The target was an RNA polymerase sigma factor 70 region 4 type 2 domain-containing protein from the Parcubacteria group: MKVSSTYSTILVEPVLGKLSLAYQEVFTLHHESDLTFAEISAQLGKSINTVKSQYRRALLALQKLLT

The starting binder was an antibody Fv: VH: QVQLEQSGAEVKKPGSSVKVSCKASGPTFGGNVFSWVRQAPGQGLEWMGRINPFRGRANYAQKFQGRVTFTADKSTATSYMELRSLKSEDTAVYYCARMEPTSFFLEMAVWGLGTTVTVSS VL: DIVMTQSPLSLPVIPGEPASISCRSSQSLLLFPFVNRLDWYLQKPGQSPQLLIYLASKRASGVPDRFSGSGSGTDFTLTISRVEAEDVGVYYCLQSIQHSPHTFGGGTKLEIK

The site was mostly helical, with hydrophobic F27, L59, L62 and L66 alongside acidic E32, D34 and E39. Binder residues carry H: (heavy) or L: (light), numbered sequentially along each chain; target residues have no prefix. Nothing was measured in a lab, so every structure and outcome was computed.

Binding was evaluated for R to D at position H:55, which was predicted neither to help nor to hurt. This CDR-H2 arginine had lain against L35 and paired with E39, whereas aspartate made no lasting contact. The salt bridge seemed dispensable, and the edit was not kept.

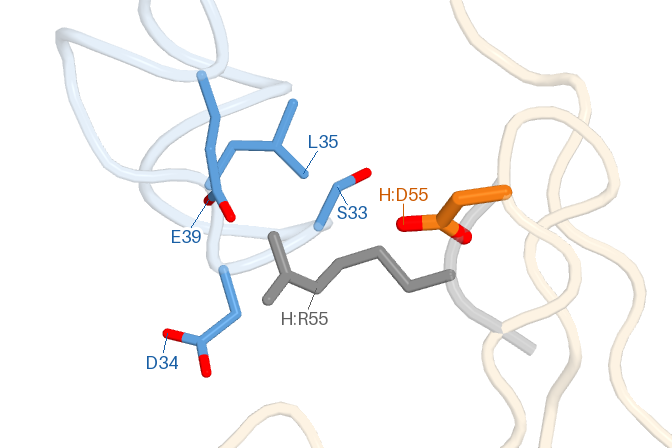
R to D at H:55 near L35 and E39, with the old side chain gray, the new one orange and target residues blue. Each close-up shows one of several predicted models, with close polar atoms joined by dashes; the text goes by what most predictions agree on, which may be fewer bonds.

P to K at position H:101, with S to G at position H:103, probably bound more tightly than the best design so far, by prediction. Both CDR-H3 residues had only grazed the target. The long lysine now hydrogen-bonded to Q24 and lay along T28, while glycine stayed peripheral. Either the added reach or a more flexible loop could have helped. Both edits were carried forward.

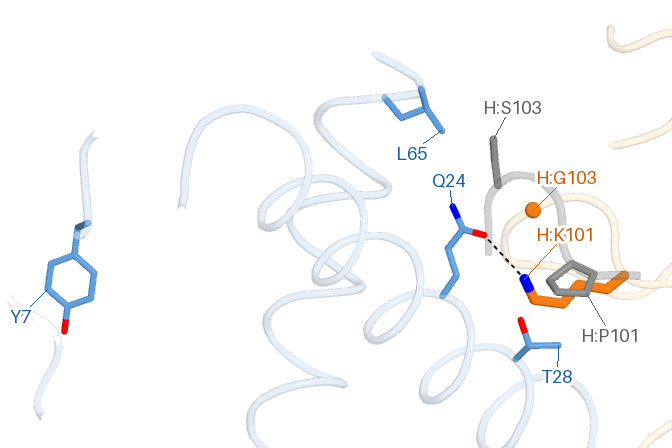
P to K at H:101 and S to G at H:103, with Q24, T28 and L65.

What F to H at position L:34 did to predicted binding was weaken it greatly. The CDR-L1 phenylalanine had covered L62, Q63 and T67, and the mutant could not be placed reliably. A smaller, polar ring presumably suited the surface around L62 poorly.

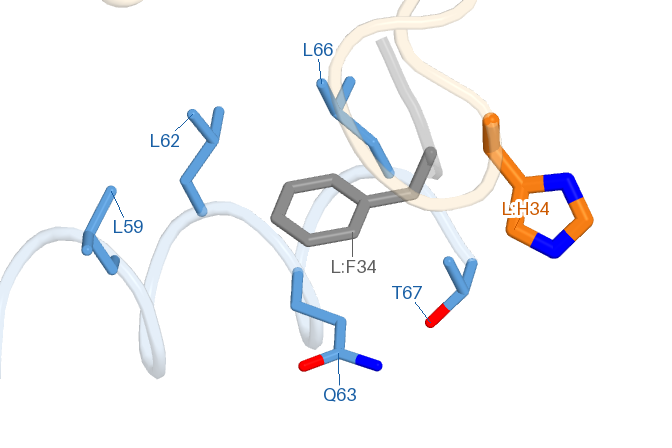
F to H at L:34, laid onto the earlier pose, with L62, Q63 and T67.

In the model, N to L at position H:52 appeared to leave the binder better at binding. In CDR-H2, a hydrogen bond to the S33 backbone gave way to packing against S33, and H:F29 settled against T28. Nonpolar fit seemed to outweigh that bond and the lost contacts of H:R55 with E39 and H:R57 with the D34 backbone. The edit was kept.

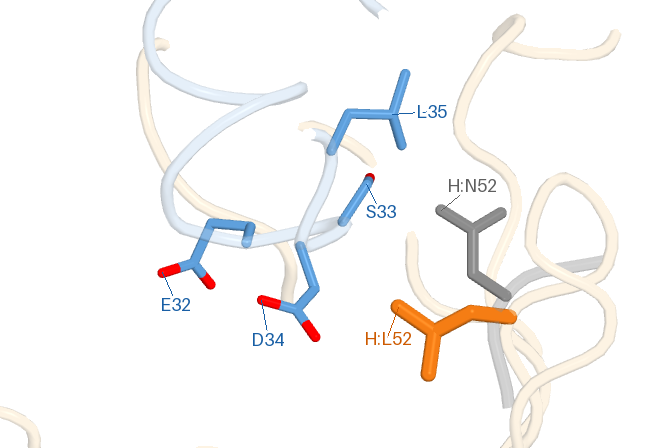
N to L at H:52, with S33, D34 and L35.

The next change was R to L at position H:50, and the predicted outcome was a steep decline. This CDR-H2 arginine had hydrogen-bonded to the E32 backbone; with leucine, no dependable pose emerged. The position probably needed a long hydrogen-bond donor, or positive charge near the acidic residues.

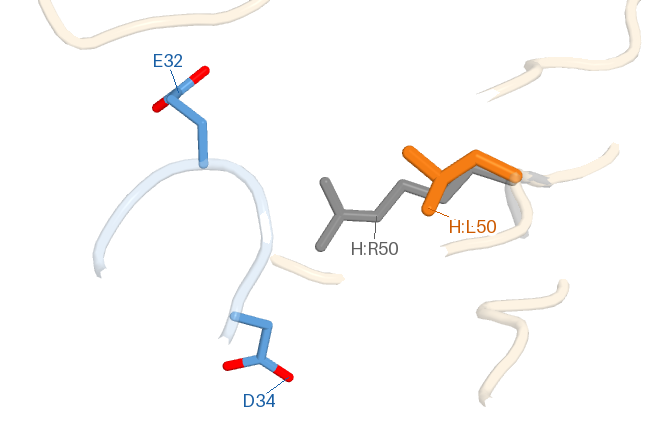
R to L at H:50, laid onto the earlier pose, with E32 and D34.

Judged against the best design so far, the mutant with F to L at position H:54 and F to W at position H:105 had a far looser predicted hold. Leucine still touched L35, and tryptophan still met F27, E32 and L62. The unchanged contacts did not explain the loss, and neither edit could be singled out.

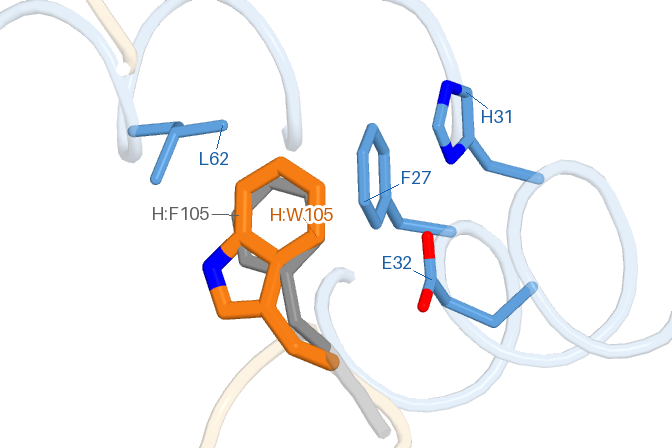
F to W at H:105, with F27, E32 and L62.

Binding was evaluated for F to I at position H:104, which was predicted to hurt badly. This CDR-H3 ring had nestled among Q24, F27, A58, L62 and L65, with its backbone bonded to T28. The mutant had no trustworthy pose, suggesting that a short, branched side chain could not replace the broad ring.

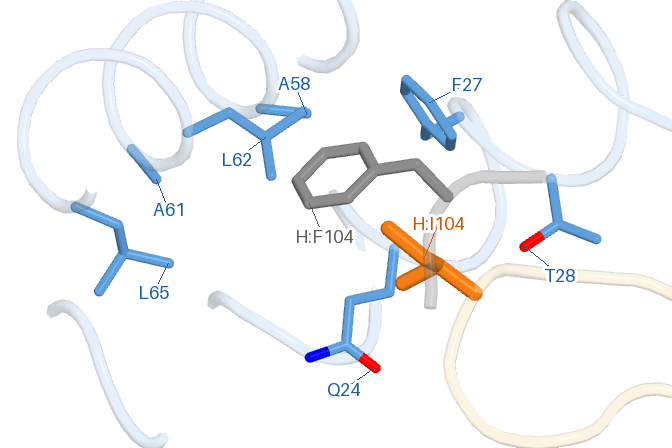
F to I at H:104, with Q24, F27, A58 and L62.

F to W at position H:29, with L to K at position L:31, was computed to be about level with the best design so far. In CDR-H1, tryptophan retained T28 and L29 and added a hydrogen bond to E25. In CDR-L1, lysine only brushed H31, where leucine had rested. The pose moved, and L:F32 left F27 and H31. Gains and losses may have cancelled; neither edit was kept.

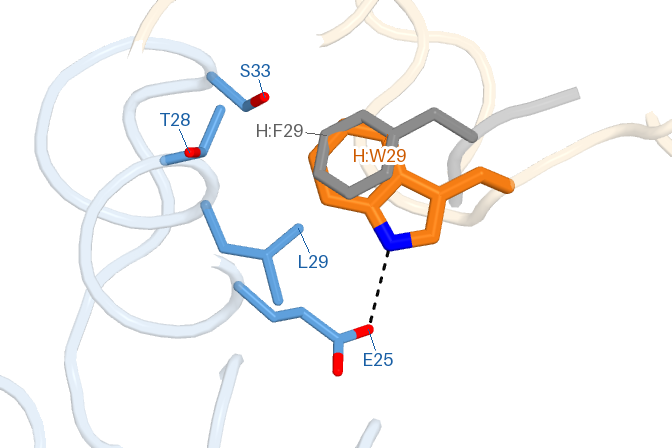
F to W at H:29, with E25, T28 and L29.

What F to S at position H:104 did to modelled binding was weaken it severely. No reliable pose remained. Small, polar serine presumably left the hydrophobic surface of F27, A58 and L62 uncovered.

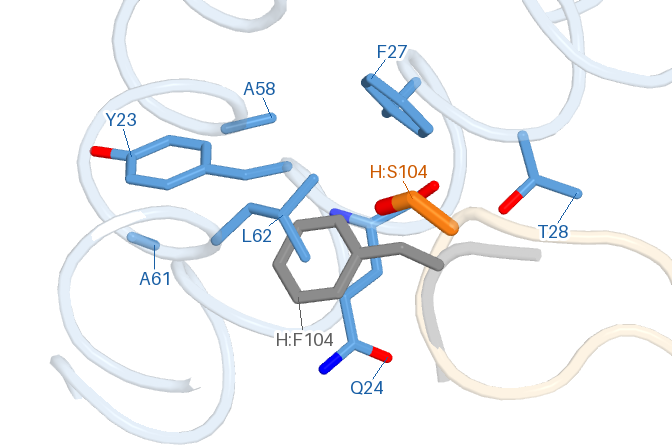
F to S at H:104, laid onto the earlier pose, with F27, A58 and L62.

In the model, G to H at position H:30, with R to K at position H:57, left binding no better or worse. Histidine reached from CDR-H1 to hydrogen-bond with Q43, which glycine had scarcely touched, and lysine preserved the CDR-H2 salt bridge to D34. The added bond brought no net gain in this pairing, and both edits were dropped.

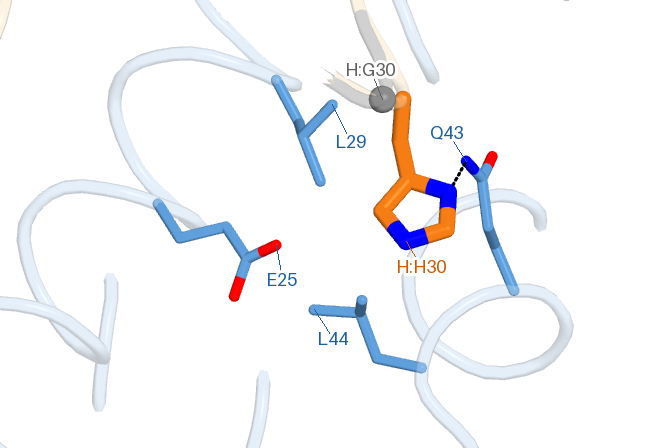
G to H at H:30, with L29 and Q43.

Another mutant combined G to N at position H:30 with F to I at position H:104, and predicted binding declined. Asparagine leaned on Q43. In a shifted pose, isoleucine retained Q24, F27 and L62 and reached L16, but lost A58 and L65; H:F105 and L:V35 also left L62. The isoleucine was the likely cause, having done even worse alone.

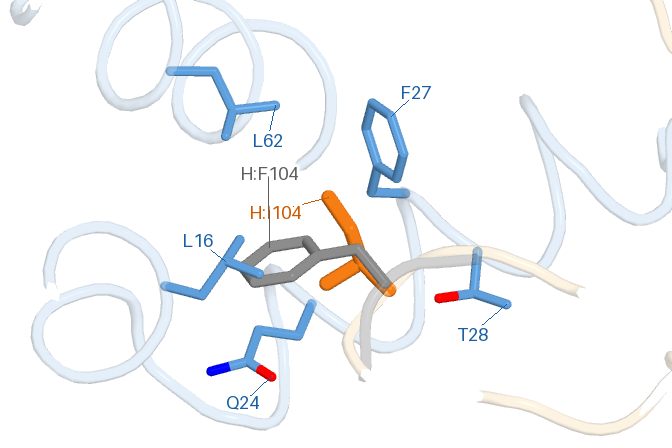
F to I at H:104, with the old binder laid onto the new pose, near L16, F27 and L62.

With F to G at position H:105 and L to W at position H:106, the predicted hold was far looser. These CDR-H3 residues had together covered F27, T28, E32 and L62, and the mutant could not be positioned with confidence. Removing a ring, adding bulk beside it, or both could have been responsible.

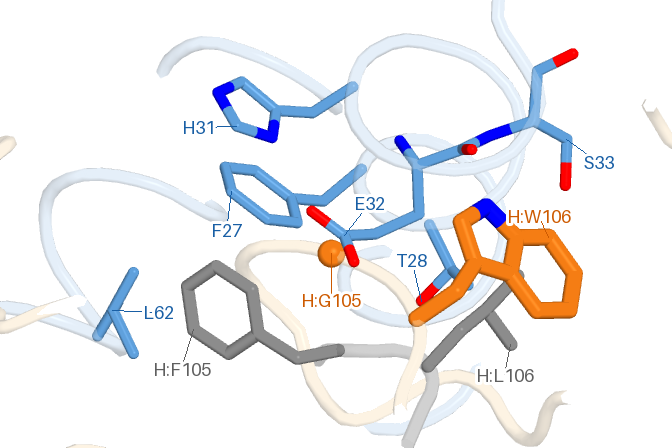
F to G at H:105 and L to W at H:106, laid onto the earlier pose, with F27, T28, E32 and L62.

Binding was evaluated for R to K at position L:37, which was predicted to hurt. The salt bridge from CDR-L1 to E32 survived, but the pose shifted and L:L31 lost H31. Charge alone seemed insufficient; arginine's longer reach and flat guanidinium group may have set the geometry.

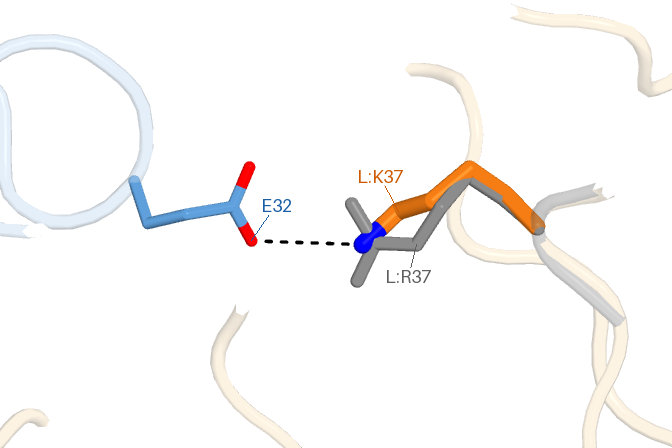
R to K at L:37, with the old binder laid onto the new pose, beside E32.

G to I at position H:30 was predicted to bind more tightly than the best design so far. Isoleucine rested against Q43, and the pose adjusted so that H:L52 reached L35. Histidine and asparagine had also met Q43, though alongside other edits, so nonpolar bulk was only a plausible explanation. The edit was carried forward.

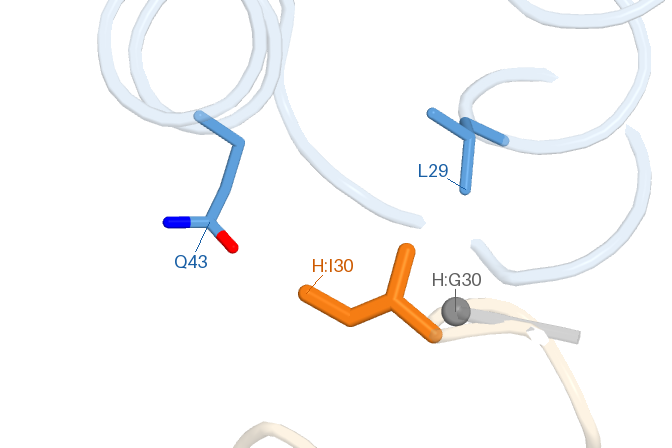
G to I at H:30, with L29 and Q43.

What F to S at position H:29 did to predicted binding was weaken it sharply. The ring had covered T28 and L29, but serine held nothing steadily. H:I30 moved from Q43 to E25 and T28, and H:G31 lost its backbone bond to S33. A large ring, whether phenylalanine or tryptophan, probably anchored CDR-H1.

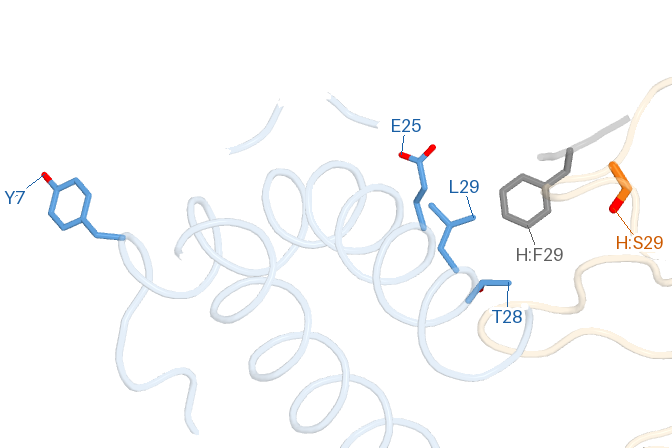
F to S at H:29, with E25, T28 and L29.

In the model, H to L at position L:99 left binding about the same. This CDR-L3 histidine had lain against D34; leucine did too, and also touched E32. Histidine's polarity seemed unnecessary, but the edit was not kept.

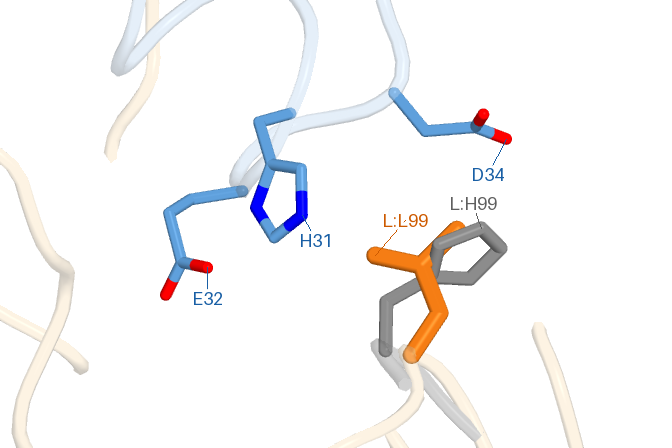
H to L at L:99, with E32 and D34.

F to L at position H:104 came with F to L at position L:32, and the predicted outcome was a large decline. H:L104 gained L16 but lost A58, while L:L32 in CDR-L1 gave up F27, H31 and L59 for L62. H:K101 also released Q24. Both leucines may have been too small, though their effects were not separated.

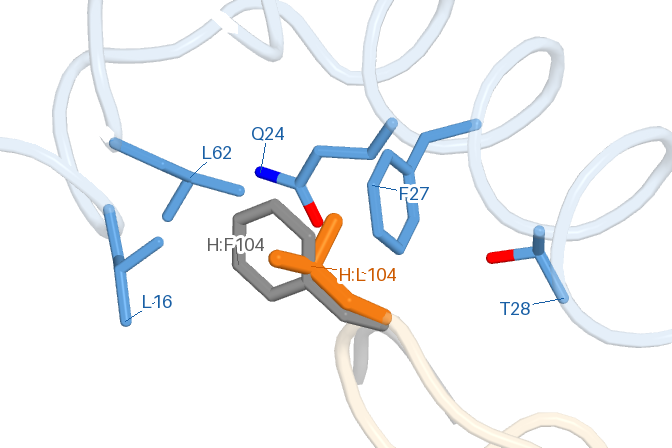
F to L at H:104, with the old binder laid onto the new pose, near L16, F27 and L62.

Judged against the best design so far, R to H at position H:55 gave a predicted hold neither firmer nor looser. Histidine only skimmed E39, where arginine had formed a salt bridge. As with aspartate, that pairing seemed to matter little, and the edit was dropped.

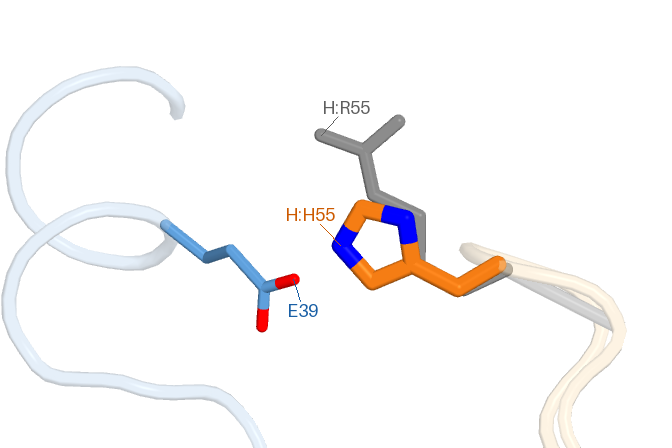
R to H at H:55, beside E39.

The best design overall carried H:I30, H:L52, H:K101 and H:G103, and was predicted to bind far better than the start: VH: QVQLEQSGAEVKKPGSSVKVSCKASGPTFIGNVFSWVRQAPGQGLEWMGRILPFRGRANYAQKFQGRVTFTADKSTATSYMELRSLKSEDTAVYYCARMEKTGFFLEMAVWGLGTTVTVSS VL: DIVMTQSPLSLPVIPGEPASISCRSSQSLLLFPFVNRLDWYLQKPGQSPQLLIYLASKRASGVPDRFSGSGSGTDFTLTISRVEAEDVGVYYCLQSIQHSPHTFGGGTKLEIK

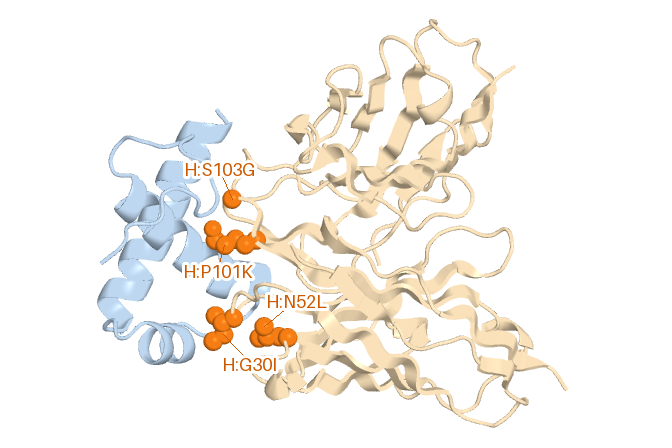
The final complex, with the target pale blue, the binder pale orange and changed side chains as orange spheres.

For this target, the predictions favored aromatic rings over the helical surface: phenylalanine at H:104 against F27, A58 and L62, phenylalanine at L:34 against L62 and Q63, and a large ring at H:29 over T28 and L29. Phenylalanines at H:105 and L:32 also looked worth keeping, although they were changed only in paired edits. Around E32, arginine was favored at both H:50 and L:37. Gains came from nonpolar side chains at H:30 and H:52, facing Q43 and S33, and from H:K101 reaching Q24 in combination with H:G103. H:55 and L:99 tolerated the substitutions tried. The changes to avoid were shrinking the anchoring rings, making them polar, or replacing the arginines beside E32, even with lysine at L:37.